# Lecture notes: redesigning a nanobody against L-rhamnose mutarotase

The target was bacterial L-rhamnose mutarotase, an enzyme that interconverts the two ring forms of the sugar L-rhamnose. The binder was a nanobody, a single antibody domain that usually binds through three loops, CDR1 to CDR3. All structures and outcomes here were computed, not measured. Residues are numbered sequentially along each chain.

Target sequence: MARVGFTMKIKPEYREEYLKIHENVDHPLIDEYRRLGVNNYAIYLAEDGTLFAFLECDDFEAYKKAVEGSPNQKAWGTKVYHMFDIKPDQPGGLVMLTEAFHMDQKTP

Starting nanobody: QVQLVESGGGLVQPGGRLRLSCAASGFLSDFFYIQWYRQSPGTERELVAAIYIGNDITDYGDSVKGRFTISRDNAKTTVYLEMNSLKPEDTATYYCSAALFFSSYWGRGTQVTVSS

Co-folded model of the target and the binder:
Amino acid sequence: MARVGFTMKIKPEYREEYLKIHENVDHPLIDEYRRLGVNNYAIYLAEDGTLFAFLECDDFEAYKKAVEGSPNQKAWGTKVYHMFDIKPDQPGGLVMLTEAFHMDQKTP
Amino acid sequence: QVQLVESGGGLVQPGGRLRLSCAASGFLSDFFYIQWYRQSPGTERELVAAIYIGNDITDYGDSVKGRFTISRDNAKTTVYLEMNSLKPEDTATYYCSAALFFSSYWGRGTQVTVSS
Repeated sequence: MARVGFTMKIKPEYREEYLKIHENVDHPLIDEYRRLGVNNYAIYLAEDGTLFAFLECDDFEAYKKAVEGSPNQKAWGTKVYHMFDIKPDQPGGLVMLTEAFHMDQKTP
Repeated sequence: QVQLVESGGGLVQPGGRLRLSCAASGFLSDFFYIQWYRQSPGTERELVAAIYIGNDITDYGDSVKGRFTISRDNAKTTVYLEMNSLKPEDTATYYCSAALFFSSYWGRGTQVTVSS
């Protein structure tokens, strides 16, 4: 299980809408992510529209390839894709981060 | 595999009109959006217009708002860019792009030249 961090960016005027829509993410999409081995997926939103995303996944490139043809990803993306400032398919739209620190879970 | 073919470019006088077409080899429903970009020599590509598939939200670059309109046909295989009130600064190669979430397909481009 690899830890993955990356950024994306939405236009700041969409901050409230973005948070609202993520209160009820499509269940079929979440189930698909779990079947693809994605765990602990969290997204944090800054005031300037920057998204900081973290997840655990065995093969992030395989995950990305699998969801690009997915009807569930298409249905979700239809709701949010217009909010992105630089689109994730373009250079600079999804920026991979280097892990600087990870604190292990306390062992009993 | 999707192929995109742009057409409709050419030479027009200032104030003129053109309609660009982006024909896909399949249905557009597999994509999140279709975009038109343009690029002049020595500059970076500039977003011109986008149409988001499924909800038909449109977006435009500031320099073309009110003059250009993006749309798609009922057969859902072709996206159009209606260009009105053309100016010399609209001279560029125009590229069509069809996006999946993490990747995209690009056409080869069509030249638009606005000159008196």

In the starting model, CDR3 carried much of the contact. The binder's F101 packed on the target's Y81, F84 and P88, F102 on K64, V67, E68 and L94, while S103 and S104 hydrogen-bonded to E68 and D89. From CDR1, F32 lay on Q73, K74, G77 and Y81, and Y33 met Y81, K87 and D89. In CDR2, Y52 covered Y81, H82 and K87, and D59 formed a salt bridge with K11. Each trial below was compared with the best design so far, called the reference.

Trial 1. The replacement was F32I, in CDR1. It outperformed the reference in silico and became the new reference. F32 had packed on the target's Q73, K74, G77 and Y81; I32 kept only G77 and Y81. The backbone hydrogen bond from F31 to K74 also went, while F101 gained packing on Q73. A plausible inference is that this spot did not need a bulky ring.

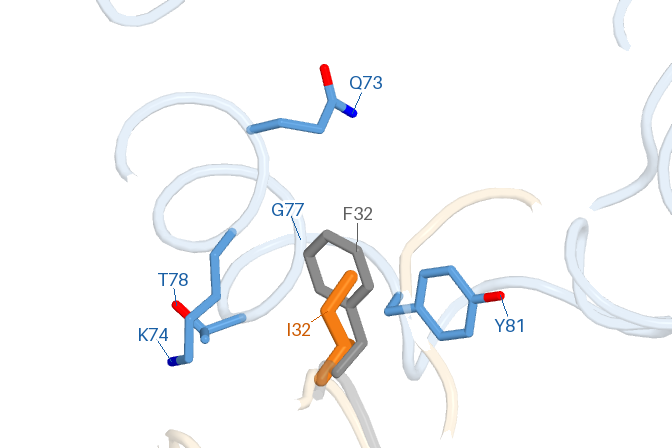
F32I near target residues Q73, K74, G77 and Y81, with the old side chain in gray, the new one in orange and the target in blue. The close-ups each come from a single predicted structure, whose polar contacts are dashed; the text follows the consensus of the predictions, so the two can differ.

Trial 2. Two neighboring CDR3 residues changed together: F101L + F102I. Predicted affinity fell sharply, and the reference stayed. F101 had packed on Q73, G77, Y81, F84 and P88, and F102 on K64, E68 and L94. The model could not place either new side chain with confidence. Both replacements removed an aromatic ring, which may explain the loss, but the trial cannot divide the blame.

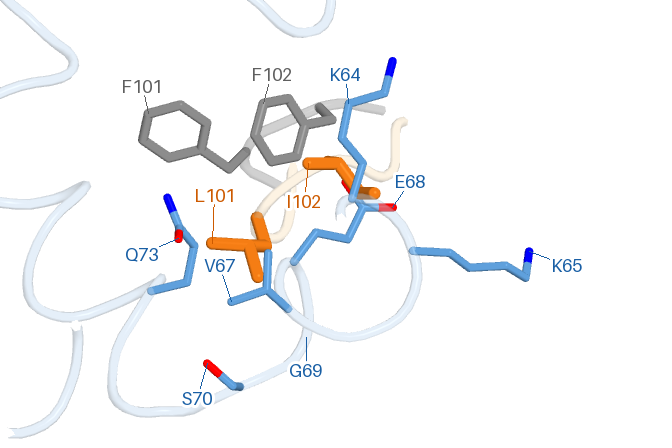
F101L + F102I laid onto the earlier design's pose, near target residues K64, E68 and Q73.

Trial 3. The replacement was Y52L, in CDR2. It was expected to reduce affinity greatly, so the reference was kept. Y52 had packed on Y81, H82 and K87 and hydrogen-bonded to K87; L52 had no reliable predicted position. Leucine offers neither an aromatic ring nor a hydrogen-bonding group, a likely handicap here.

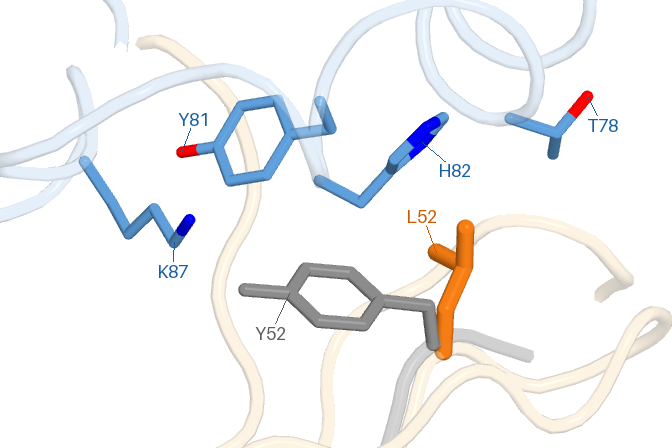
Y52L laid onto the earlier design's pose, near target residues Y81, H82 and K87.

Trial 4. The replacement was F101W, in CDR3. The predicted effect was positive, and W101 entered the reference. The new side chain kept the packing of F101, added V80, and hydrogen-bonded to the backbone of Q73. The residue's own backbone kept its bonds to Y81 and D89 and gained one to E68, while S29 lost its backbone bond to K74. Tryptophan's larger aromatic surface and its ability to hydrogen-bond probably both helped.

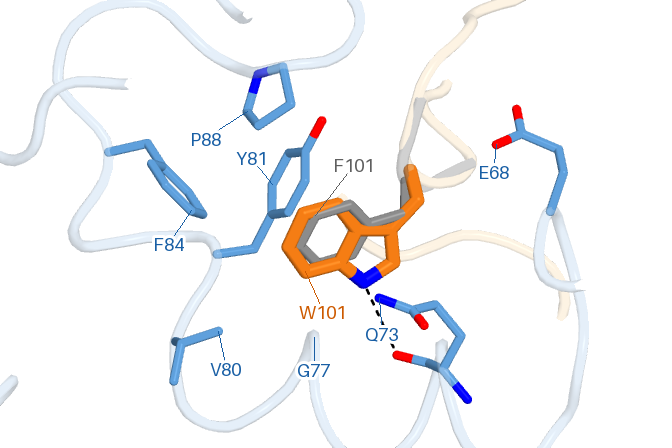
F101W near target residues Q73, V80, Y81, F84 and P88.

Trial 5. The replacement was S103H, in CDR3. It underperformed the reference in silico and was not carried forward. S103 had bonded to the target's E68 through both backbone and side chain; H103 kept only the backbone bond. The larger histidine perhaps could not repeat serine's compact side-chain contact.

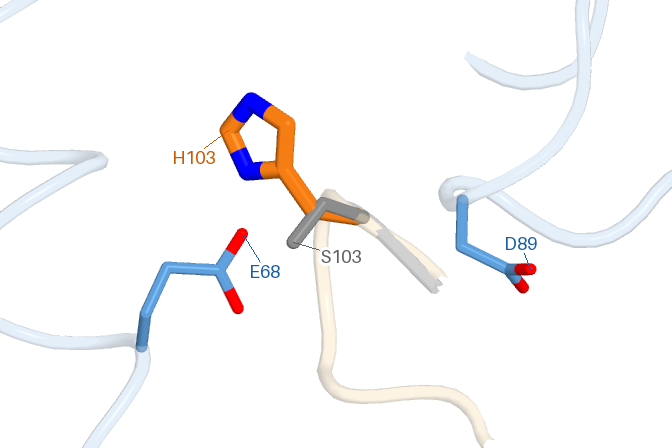
S103H near target residues E68 and D89.

Trial 6. Two CDR1 residues changed: S29Y + Y33D. Predicted affinity was far lower, and the reference stood. S29 had made only slight contact with K74, whereas Y33 had packed on Y81, K87 and D89 and hydrogen-bonded to D89. Neither new side chain had a dependable predicted position. Aspartate at 33 would put a negative charge near the target's own D89, a possible cause, though S29Y cannot be cleared.

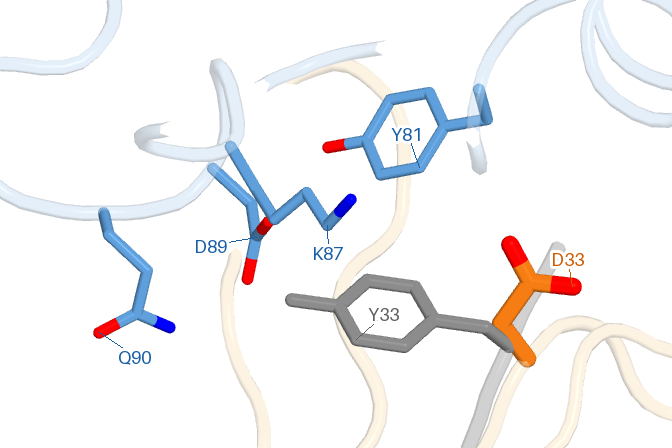
Y33D laid onto the earlier design's pose, near target residues Y81, K87 and D89.

Trial 7. The replacement was W101V, in CDR3. It was expected to reduce affinity, and W101 remained in the reference. V101 kept the backbone bonds to E68 and Y81 but packed only on E68 and Q73. Gone were the packing on G77, V80, Y81, F84 and P88, the side-chain bond to Q73's backbone and the backbone pairing with D89. S104 also lost its bond to D89. Gains at K74 by S29 and I32 evidently did not compensate. Valine is probably too small to cover this patch.

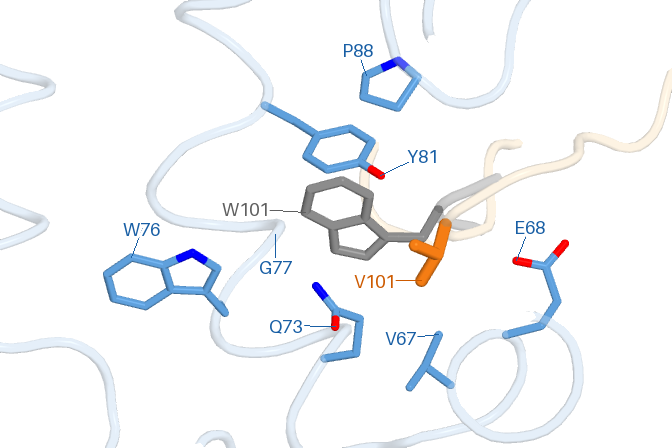
W101V near target residues Q73, G77, Y81 and P88.

Trial 8. One CDR2 and one CDR3 residue changed: Y52N + A99V. Predicted affinity was essentially unchanged, and the reference was retained. N52 gave up the contacts with Y81, H82 and K87 but hydrogen-bonded to the backbone of T78. V99 packed on Y81 as well as D89, and I32 picked up K74 and T78. Against that, Y33 lost K87 and D89. Gains and losses may have offset each other, but the pair hides what each replacement did.

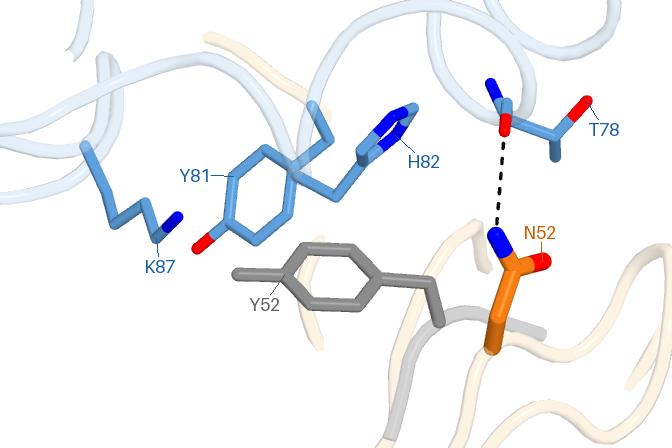
Y52N near target residues T78, Y81, H82 and K87.

Trial 9. The replacement was G54L, in CDR2. The predicted effect was strongly negative, leaving the reference as it was. G54 had only grazed T78, while L54 packed on A75 and T78, and L100 gained a backbone bond to Y81. Yet Y33 lost its packing on D89, and Y52 lost both its packing on K87 and its hydrogen bond there. The added bulk may have pushed the neighboring contacts out of place.

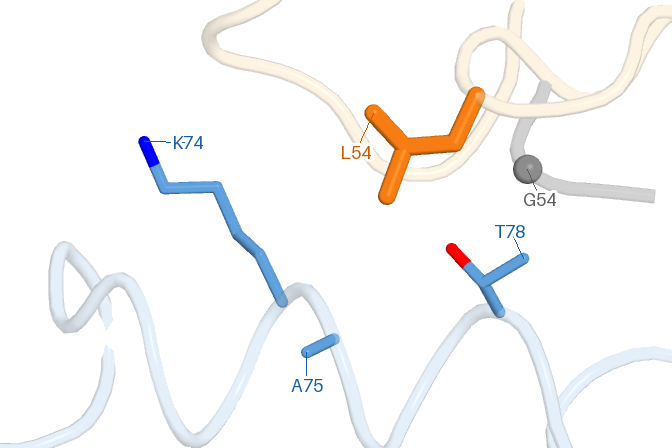
G54L near target residues A75 and T78.

Trial 10. One CDR2 and one CDR3 residue changed: I57S + W101Y. The pair underperformed by a wide margin in silico, and the reference was kept. S57 lost the packing of I57 on H82. Y101 still packed on Q73, G77, Y81 and P88, but lost V80, F84, the side-chain bond to Q73's backbone and the backbone bonds to E68 and Y81. N55 also lost its bond to T78. Smaller side chains at both positions may have left less surface covered; their shares are unknown.

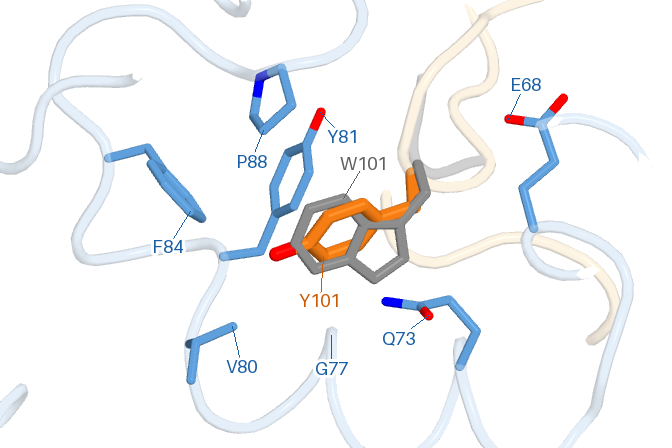
W101Y near target residues Q73, V80, Y81 and F84.

Trial 11. The replacement was F102D, in CDR3. Predicted affinity dropped heavily, and F102 stayed. It had packed on K64, V67, E68 and L94, with a backbone bond to E68; D102 could not be placed with confidence. A small, charged side chain is a poor stand-in for a ring resting against the nonpolar V67 and L94, which probably explains the result.

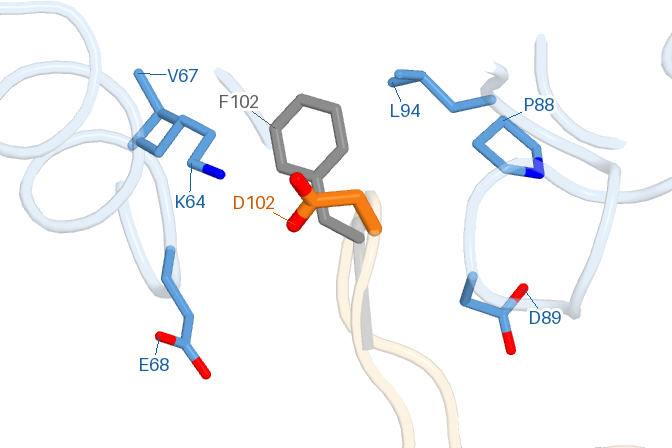
F102D near target residues K64, V67, E68 and L94.

Trial 12. One CDR1 and one CDR2 residue changed: S29T + D59Y. They were expected to reduce affinity, and neither was carried forward. T29, like S29, made only slight contact with K74. Y59 packed on H82 but lost the salt bridge to K11. Elsewhere, Y33 lost packing on D89, Y52 lost packing on K87, and N55 lost its bond to T78. Losing a negative charge opposite positive K11 is a reasonable suspect, though not an isolated one.

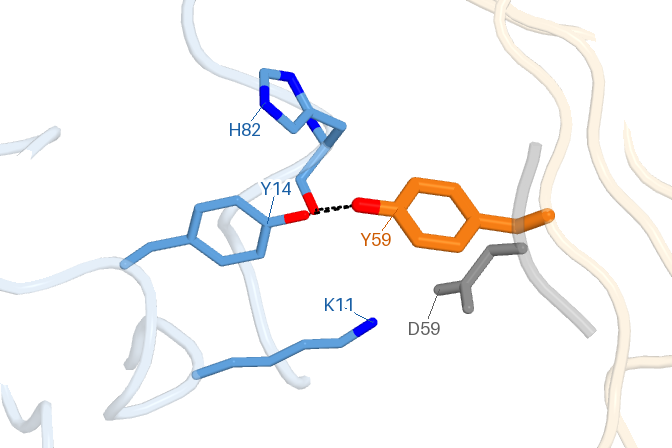
D59Y near target residues K11 and H82.

Trial 13. The replacement was S104T, in CDR3. Predicted affinity was lower, and S104 was retained. T104 hydrogen-bonded to the backbone and side chain of D89 and also to Q90, but no longer packed on D89, and I32 lost G77. With hydrogen bonds gained, the contacts do not clearly explain the decline.

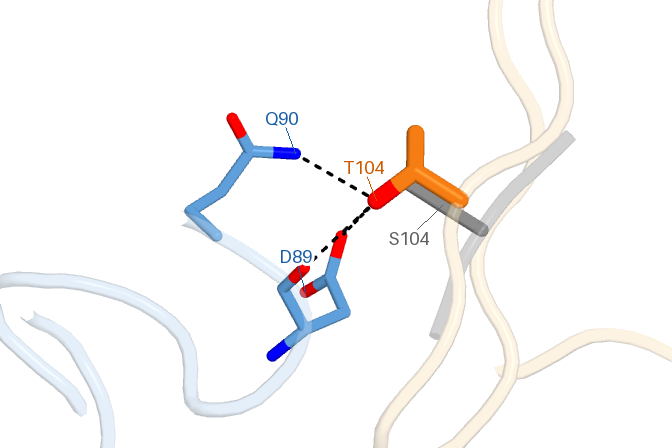
S104T near target residues D89 and Q90.

Trial 14. The replacement was L100P, in CDR3. The predicted effect was severely negative, and the reference remained. L100 had packed only on E68, and P100 had no trustworthy predicted position. Losing that one contact hardly accounts for so large a drop; proline's restriction of the loop's backbone is a possible cause.

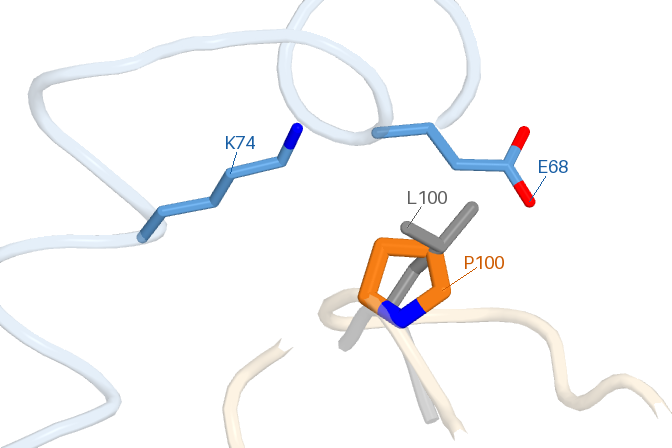
L100P near target residues E68 and K74.

Trial 15. One CDR1 and one CDR3 residue changed: I32N + A99G. Predicted affinity rose, and both replacements joined the reference. Their own contacts shrank: N32 packed only on Y81, and G99 just grazed D89. Around them, Y33 gained a hydrogen bond to Q90, Q35 one to K87, and L100 a backbone bond to Y81. W101 lost its backbone bond to Y81, and S104 its packing on D89. The new hydrogen bonds nearby may account for the gain, but the credit is shared.

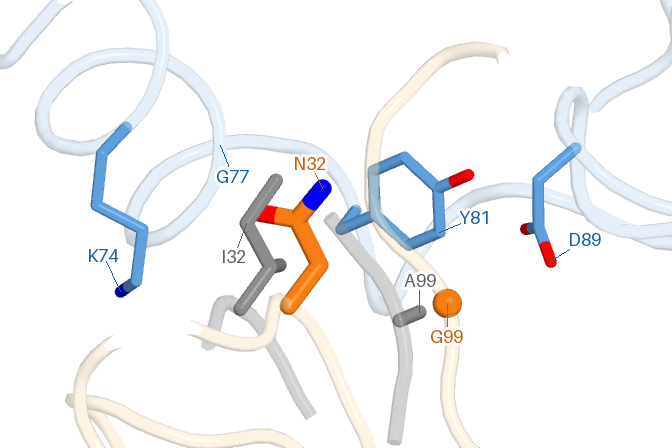
I32N + A99G near target residues K74, G77, Y81 and D89.

Trial 16. The replacement was Y52F, in CDR2. It performed on a par with the reference in silico, which was left unchanged. F52 kept all the packing on Y81, H82 and K87 and lost only the hydrogen bond to K87. That bond apparently added little to predicted affinity.

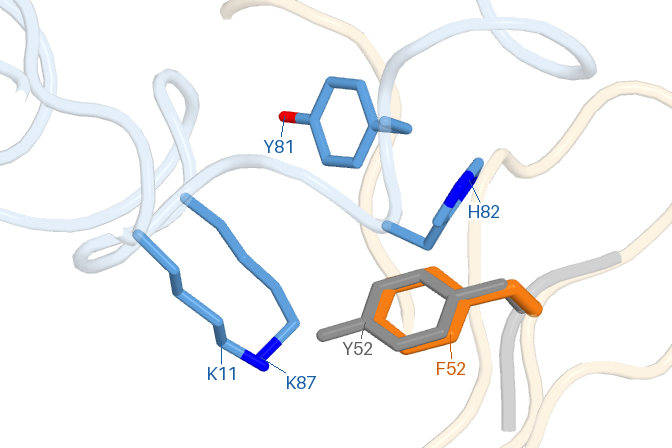
Y52F near target residues Y81, H82 and K87.

The best design overall was the one set in trial 15. It differed from the start by F32N, F101W and A99G, and its predicted affinity was far higher than the starting design's.

Final nanobody: QVQLVESGGGLVQPGGRLRLSCAASGFLSDFNYIQWYRQSPGTERELVAAIYIGNDITDYGDSVKGRFTISRDNAKTTVYLEMNSLKPEDTATYYCSAGLWFSSYWGRGTQVTVSS

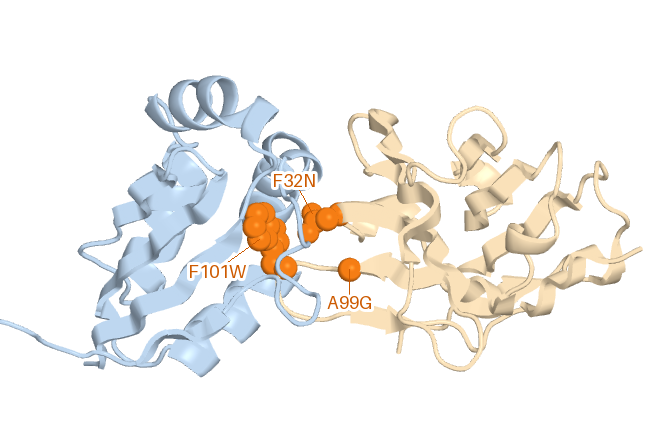
The whole final complex, with the target in pale blue, the binder in pale orange and the side chains that differ from the start as orange spheres.

What this target wants from a binder

The predictions favor a broad aromatic anchor at binder position 101, over the target's Q73, G77, V80, Y81, F84 and P88. Tryptophan did better than phenylalanine, and valine did worse; tyrosine failed only in company with I57S. Next to it, phenylalanine at 102 suits K64, E68 and L94, and a charged aspartate there is best avoided. Serines at 103 and 104 serve E68 and D89, and neither larger substitute tested was an improvement.

Position 52, facing Y81, H82 and K87, accepts tyrosine or phenylalanine but not leucine; asparagine held level only alongside A99V. Position 32 does not need a large ring: isoleucine beat phenylalanine, and asparagine came with a further gain shared with A99G. Keeping tyrosine at 33 and aspartate at 59, opposite K11, looks sensible, though their replacements were tested only in pairs. The predictions also advise against leucine at 54 and proline at 100. A broader lesson is that a new contact is no guarantee of a gain: G54L added packing and still lost heavily in the predictions.